# Changing a minibinder against a bacterial CoA-binding domain protein

The starting design was a 90-residue minibinder that rested a long loop and its fourth helix against a bacterial CoA-binding domain-containing protein. Structures and changes in binding alike were computed, and none was measured.

Target: MGEELIKDFLGQKYFAVIGSFRNPGKVAYRILMTLKEKGYVVYPVNPKTKAVEGLVCYASIKDIPAQIDVADMVTPPAITEKIVRECREKGIKRVWFQPGAESEEAVKFCDENGIKSVHGICLMAKASNAGARP

Starting design: EYYFDSSEEAAAAILREAFEDYDEELVERAIRRAFRYLRRRGISRRGLRRVLEDNREKLFSNISEDLFSDGDWGEDDVVLIIIWFVERHR

Backbone model:
Amino acid sequence: MGEELIKDFLGQKYFAVIGSFRNPGKVAYRILMTLKEKGYVVYPVNPKTKAVEGLVCYASIKDIPAQIDVADMVTPPAITEKIVRECREKGIKRVWFQPGAESEEAVKFCDENGIKSVHGICLMAKASNAGARP
Amino acid sequence: EYYFDSSEEAAAAILREAFEDYDEELVERAIRRAFRYLRRRGISRRGLRRVLEDNREKLFSNISEDLFSDGDWGEDDVVLIIIWFVERHR
Repeated sequence: MGEELIKDFLGQKYFAVIGSFRNPGKVAYRILMTLKEKGYVVYPVNPKTKAVEGLVCYASIKDIPAQIDVADMVTPPAITEKIVRECREKGIKRVWFQPGAESEEAVKFCDENGIKSVHGICLMAKASNAGARP
Repeated sequence: EYYFDSSEEAAAAILREAFEDYDEELVERAIRRAFRYLRRRGISRRGLRRVLEDNREKLFSNISEDLFSDGDWGEDDVVLIIIWFVERHR
């Protein structure tokens, strides 16, 4: 995964963040807020959370009433493998696996289905110097 | 009233520790559902114990607080994680 792929992802606009949002100290919450602050349109996803800082939180990525450019996975690998299949069904072409969220099978699934993926790099480390294009 | 033998109890104890921040009743139901499923797929009680004991550190890293926080995931998610983990490390 190269710097050009990361630039492509961070040049998009509509991001789904799948993870845990109840504790503001956790990675998914911090990513969501960082992306929002940088001007991205963000959609938090978690089956138990209804809202995050005034944003509607969707139970499933498939429930989001918008086309999503990037899905950001902050989930255990078992859950990640389920959700990448939902990404294909929703037509999502870019998946970012936060460190520890990926599995060989999830990455392989993306490769086999024409879904670009980034893994091994935390989005927050790269997004501090980026912003959505208007 | 399904009772765990000593091997299942040792396996369950590891899982209780791994999900310690989660609702206790939810975790207990998930463990029972997952063990029943895995047993029907031919994994022995000693096999459950061995997989979880031998891969304890990996289990904890897979469900670290950054990836899996209390109250944000349901019983079915915990069942999925347990089944996935045991099948991948058996």

In the binder's loop, L67, F68 and W73 covered a largely nonpolar target surface around T75, P76 and I79, while E65 paired with target K26. From the fourth helix, binder I81 and W84 lay against the region around target A78, and binder D77 and R88 formed salt bridges with target K82 and E81, respectively.

Each candidate was compared with the parent sequence, the best design up to that point. Its changes were carried forward only if it became the new parent.

## E to D at position 65, L to Y at 67, D to T at 72

Binder E65 paired with target K26, L67 lay against target V74, T75, P76 and G100, and D72 touched target S20. The candidate was predicted to bind far more weakly. It had no reliable placement, so contacts could not explain the result, though tyrosine may have been too bulky for the leucine's space.

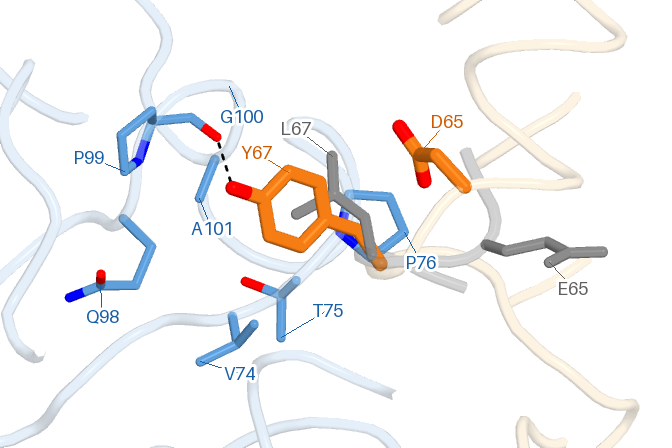
Binder L to Y at position 67 and E to D at 65 near target V74, T75, P76 and G100, with old side chains gray, new ones orange and target residues blue. These views use one predicted model apiece and draw its polar contacts as dashes; only those that persist from model to model count as bonds in the text.

## N to R at position 62, D to E at 66, I to F at 81

Binder N62 grazed target P76 and P77, D66 rested on target V27, and I81 on target P76, A78 and I79. A large loss was predicted, with no dependable pose. All three side chains grew, so crowding was one possible cause.

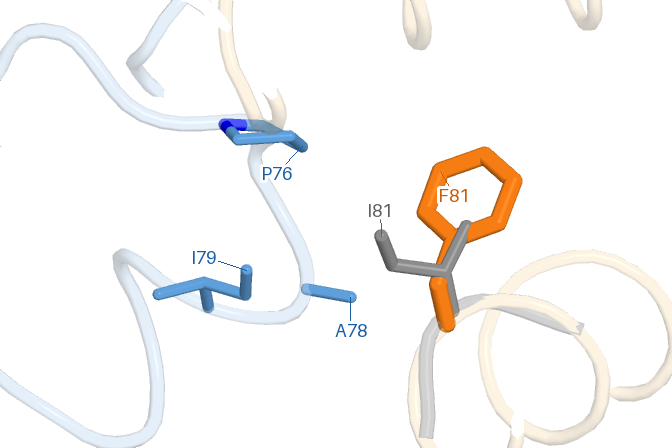
Binder I to F at position 81, laid onto the parent's pose, beside target P76, A78 and I79.

## L to E at position 26, L to S at 67, I to V at 81

Binder L26, in the second helix, had no lasting target contact, whereas L67 and I81 flanked target P76. This candidate came out ahead in the prediction and became the parent sequence.

Binder E26 formed a salt bridge with target K48. The smaller S67 still touched target T75 and P76, and V81 only brushed target A78 and I79. Binder D66 gained hydrogen bonds to target K26 and V27, while binder L80 left target A78 and W84 stopped packing against target E81. Smaller side chains may have let the loop settle, but no single change could be credited.

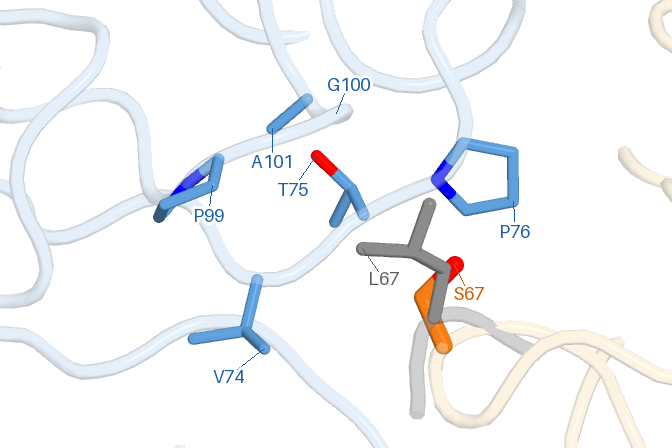
Binder L to S at position 67 beside target V74, T75, P76 and G100.

## D to Q at position 66, W to S at 73, L to I at 80

Binder D66 held target K26 and V27, and L80 now touched target K82. W73 lay against target G19, P47, T75 and I79 and hydrogen-bonded to target S20 and K48. The changes were predicted to be severely damaging, and no convincing complex emerged. Serine could hardly replace the broad tryptophan ring, a plausible but unisolated cause.

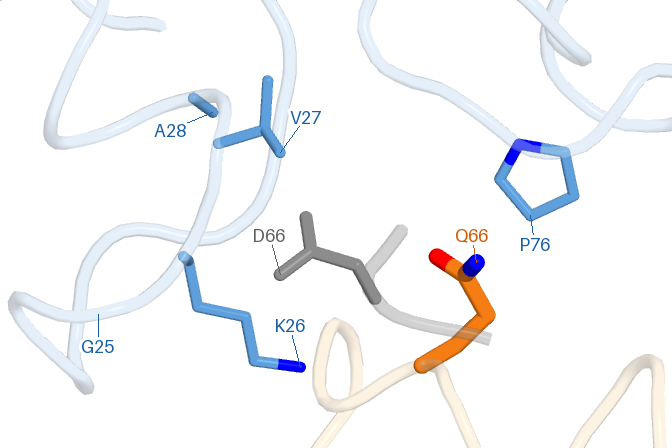
Binder D to Q at position 66, laid onto the parent's pose, near target K26, V27 and A28.

## E to H at position 26, E to M at 65, D to S at 66

Binder E26 paired with target K48 and D66 hydrogen-bonded to target K26 and V27, while E65 no longer had a steady partner. The candidate fell far behind in the prediction.

The pose shifted, with binder M65 reaching target T75, P76 and G100. H26 lost the salt bridge, S66 lost the hydrogen bonds, and binder S69 and D70 gave up contacts with target K26. New nonpolar packing apparently did not repay the lost polar links.

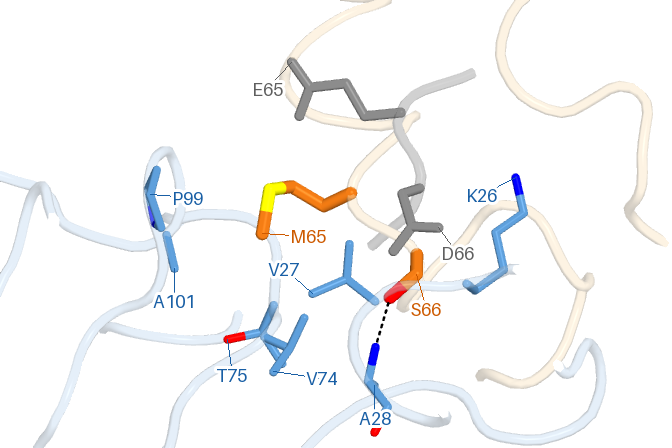
Binder D to S at position 66 and E to M at 65 near target K26, V27, V74 and T75.

## F to Y at position 4, D to E at 72, G to D at 74

Binder F4 made no steady target contact, and G74 skimmed target P47 and K48. D72 touched target S20, paired with target R22 and hydrogen-bonded through its backbone to target N46. The changes were predicted to impair binding greatly.

Binder Y4 stayed uninvolved and D74 rested on target P47. E72 kept the salt bridge and traded the N46 bond for bonds to target S20, F21 and R22. Binder S67 lost target P76, and D70 its packing on target K26. These contacts did not explain so large a loss, though replacing glycine may have strained the loop.

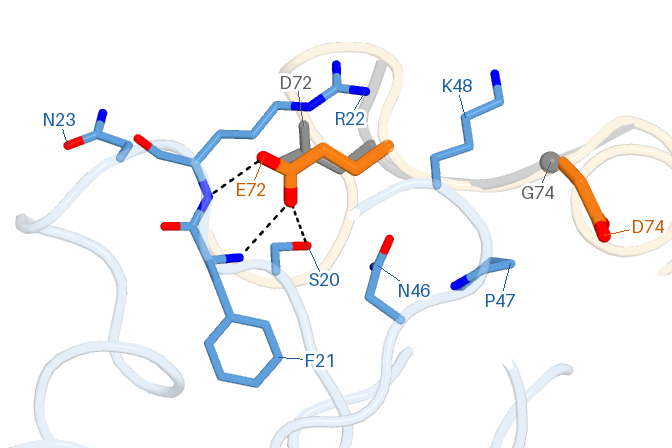
Binder D to E at position 72 and G to D at 74 near target S20, R22, N46 and P47.

## D to F at position 66, S to R at 67, S to A at 69

Binder D66 and S69 both hydrogen-bonded to target K26, and S67 sat against target T75 and P76. Predicted binding was much weaker, and the pose was uncertain. Removing an acid and adding a positive charge probably suited the lysine's neighbourhood poorly.

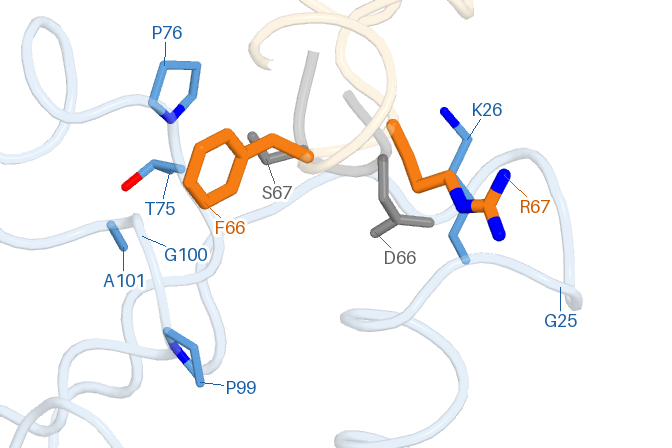
Binder D to F at position 66 and S to R at 67 near target K26, T75 and P76.

## K to E at position 58, S to A at 69, D to Q at 77

Binder K58, in the third helix, had no stable target contact. S69 bonded to target K26 through both backbone and side chain, and D77 touched target I79 and paired with target K82. The changes were predicted to be advantageous, and this candidate became the parent sequence.

Binder E58 also lacked a partner, A69 kept the backbone bond, and Q77 stayed on target I79 without the salt bridge. With no new contacts at these positions, the gain had no clear structural explanation. A more negative position 58 might have suited this basic site from a distance.

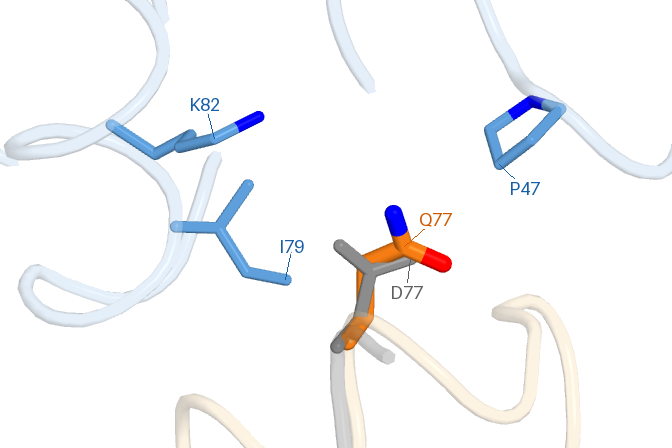
Binder D to Q at position 77 beside target P47, I79 and K82.

## G to Q at position 74, Q to L at 77, V to L at 81

Binder G74 lightly touched target P47 and K48, Q77 lay on target I79, and V81 grazed target A78. The prediction was a large loss, without a trustworthy pose. Glycine permits backbone turns that other residues resist, and the loop may have needed one here.

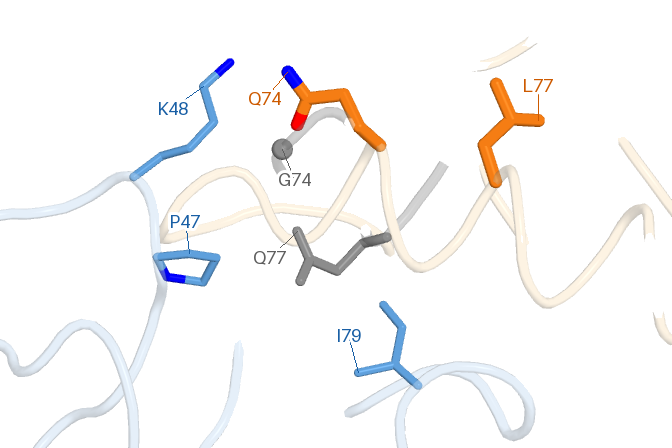
Binder Q to L at position 77 and G to Q at 74, laid onto the parent's pose, near target P47, K48 and I79.

## S to E at position 67, F to M at 68, D to E at 70

Binder S67 touched target T75 and bonded through its backbone to target S20. F68 covered target P76 and I79, while D70 paired with target K26 and made a backbone bond to target R22. The candidate was predicted to bind much more weakly.

Binder E70 added a salt bridge with target R22 and a hydrogen bond to target N23. However, E67 lost the S20 bond and M68 no longer reached target I79. Binder D66 also lost its packing on target V27, and W73 its bond to target K48. Extra charge pairing seemingly could not offset a poorer fit.

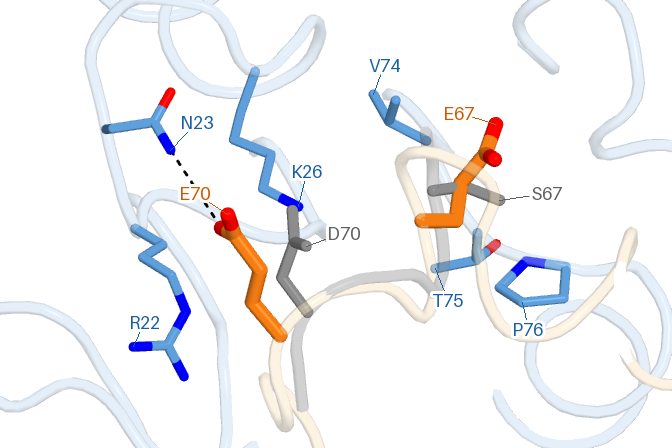
Binder D to E at position 70 and S to E at 67 near target R22, K26, T75 and P76.

## S to G at position 67, F to H at 68, D to H at 72

Binder S67 and F68 spanned target T75, P76 and I79, and D72 now paired with both target R22 and K26. Severe damage to binding was predicted, with no settled placement. Histidine, more polar than phenylalanine and lacking aspartate's negative charge, was probably a poor substitute for either.

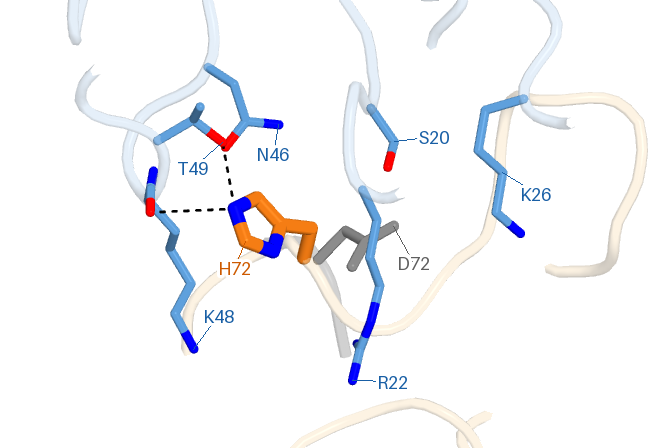
Binder D to H at position 72 among target S20, R22, K26 and N46.

## D to N at position 66, S to D at 67, G to A at 74

Binder D66 bonded to target K26 and V27, S67 met target S20 and T75, and G74 brushed target P47 and K48. This candidate came out far behind in the prediction and had no reliable pose. Such modest changes in size suggested that charge placement or backbone freedom mattered.

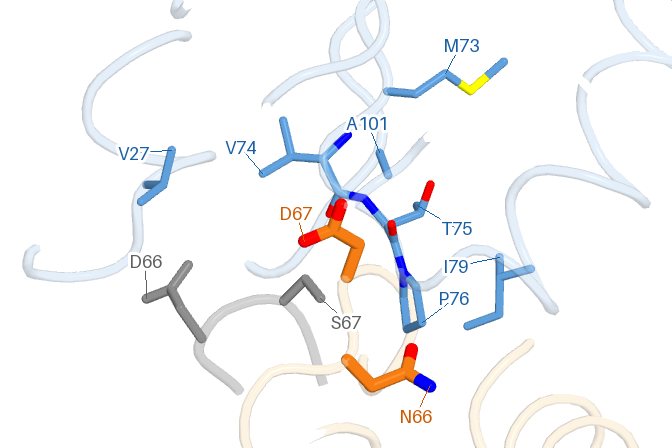
Binder D to N at position 66 and S to D at 67, laid onto the parent's pose, near target V27, V74, T75 and P76.

## D to E at position 66, L to D at 80, W to Y at 84

Binder D66 engaged target K26 and V27, and L80 touched target K82. W84 lay on target P77 and A78 and hydrogen-bonded to target E81. The changes were predicted to be tolerated, leaving binding about level, and the parent sequence was kept.

Binder E66 preserved the hydrogen bonds but not the packing on target V27. D80 added a salt bridge with target K82, and Y84 rested on target P77, A78 and E81 without the hydrogen bond. Retaining an acid and an aromatic ring may have sufficed, although gains and losses could have cancelled.

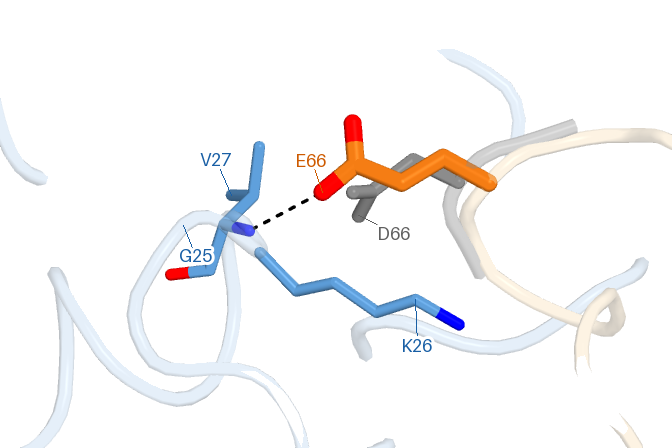
Binder D to E at position 66 beside target G25, K26 and V27.

## E to D at position 26, D to S at 66, A to K at 69

Binder E26 reached target K48, while D66 and A69 made backbone bonds to target K26. A large predicted loss followed.

Binder D26, perhaps too short, lost the salt bridge. S66 only grazed target P76, and K69 scarcely met target K26, which may have repelled it. Binder D72 lost its pairing with that lysine, and S67 left target T75. Binder R88 gained salt bridges with target E81 and E105, apparently too little to compensate.

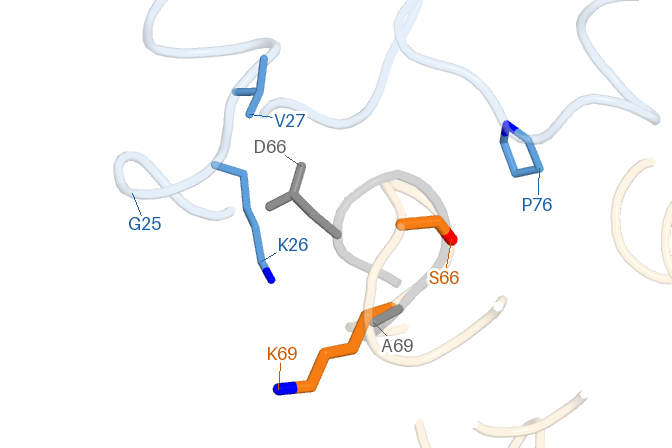
Binder D to S at position 66 and A to K at 69 near target K26, V27 and P76.

## F to L at position 68, G to P at 74, L to Y at 80

Binder F68 covered target P76 and I79, G74 skimmed target P47 and K48, and L80 met target K82. The changes were predicted to impair binding sharply, and no credible pose was found. Leucine offered less surface than the ring, and proline may have distorted the loop.

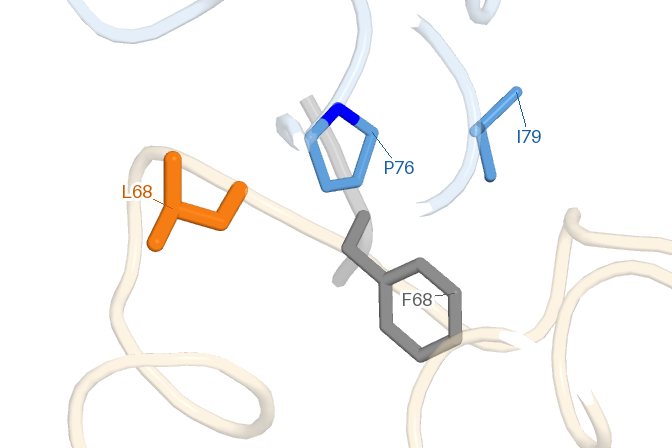
Binder F to L at position 68, laid onto the parent's pose, beside target P76 and I79.

## D to W at position 66, D to A at 72, G to Y at 74

Binder D66 bonded to target K26 and V27, D72 paired with target R22 and K26, and G74 lay near target P47. The candidate trailed badly in the prediction, with its placement unresolved. It plausibly suffered from losing two acids beside basic residues while adding two bulky rings.

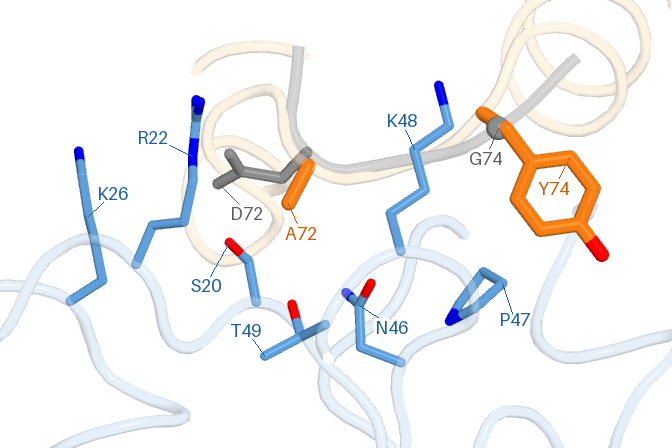
Binder D to A at position 72 and G to Y at 74 near target R22, K26, N46 and P47.

## E to Y at position 26, D to W at 70, Q to I at 77

Binder E26 and D70 paired with target K48 and K26, respectively, and Q77 touched target I79. Far weaker binding was predicted, again without a dependable pose. Neither ring could form a salt bridge, which may have contributed.

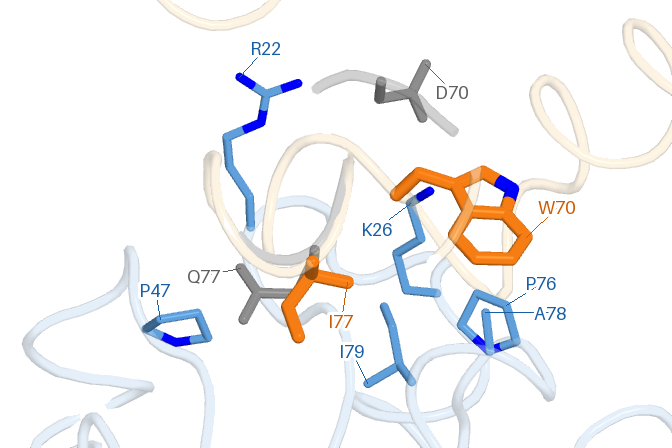
Binder D to W at position 70 and Q to I at 77, laid onto the parent's pose, near target R22, K26 and I79.

## The final design and what the predictions favor

The best design carried L to E at position 26, K to E at 58, L to S at 67, S to A at 69, D to Q at 77 and I to V at 81. It was predicted to bind far more tightly than the start, with a confidently modelled interface.

Final design: EYYFDSSEEAAAAILREAFEDYDEEEVERAIRRAFRYLRRRGISRRGLRRVLEDNREELFSNISEDSFADGDWGEDQVVLVIIWFVERHR

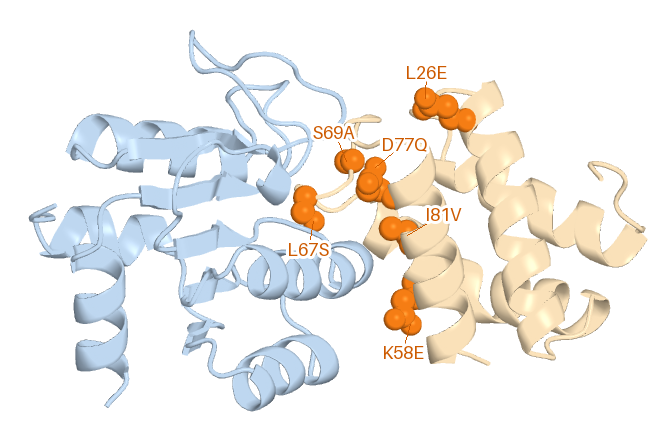
The whole final complex, with the target pale blue, the binder pale orange and side chains that differ from the start as orange spheres.

Because changes came in groups, each position's preference is an inference. The predictions favor acids facing the target's basic residues: binder E26 for target K48, and binder D70 and D72 for target K26 and R22. Binder position 66 appears to need an acid to hold target K26 and V27, with glutamate tolerated in one of its two combinations. Small residues suit binder positions 67 and 69, whose backbones bond to target S20 and K26.

The target's nonpolar surface from P47 to P76 and I79 favors the rings of binder F68 and W73. The fourth helix seems more forgiving, with Q77 on target I79, leucine or aspartate at 80 beside target K82, a compact V81, and tryptophan or tyrosine at 84 over target P77 and A78.

The predictions argue against stripping the loop's acids or aromatic rings, placing bulk or positive charge near target K26, and replacing binder G74. Added contacts were no guide on their own when the loop lost those it already had.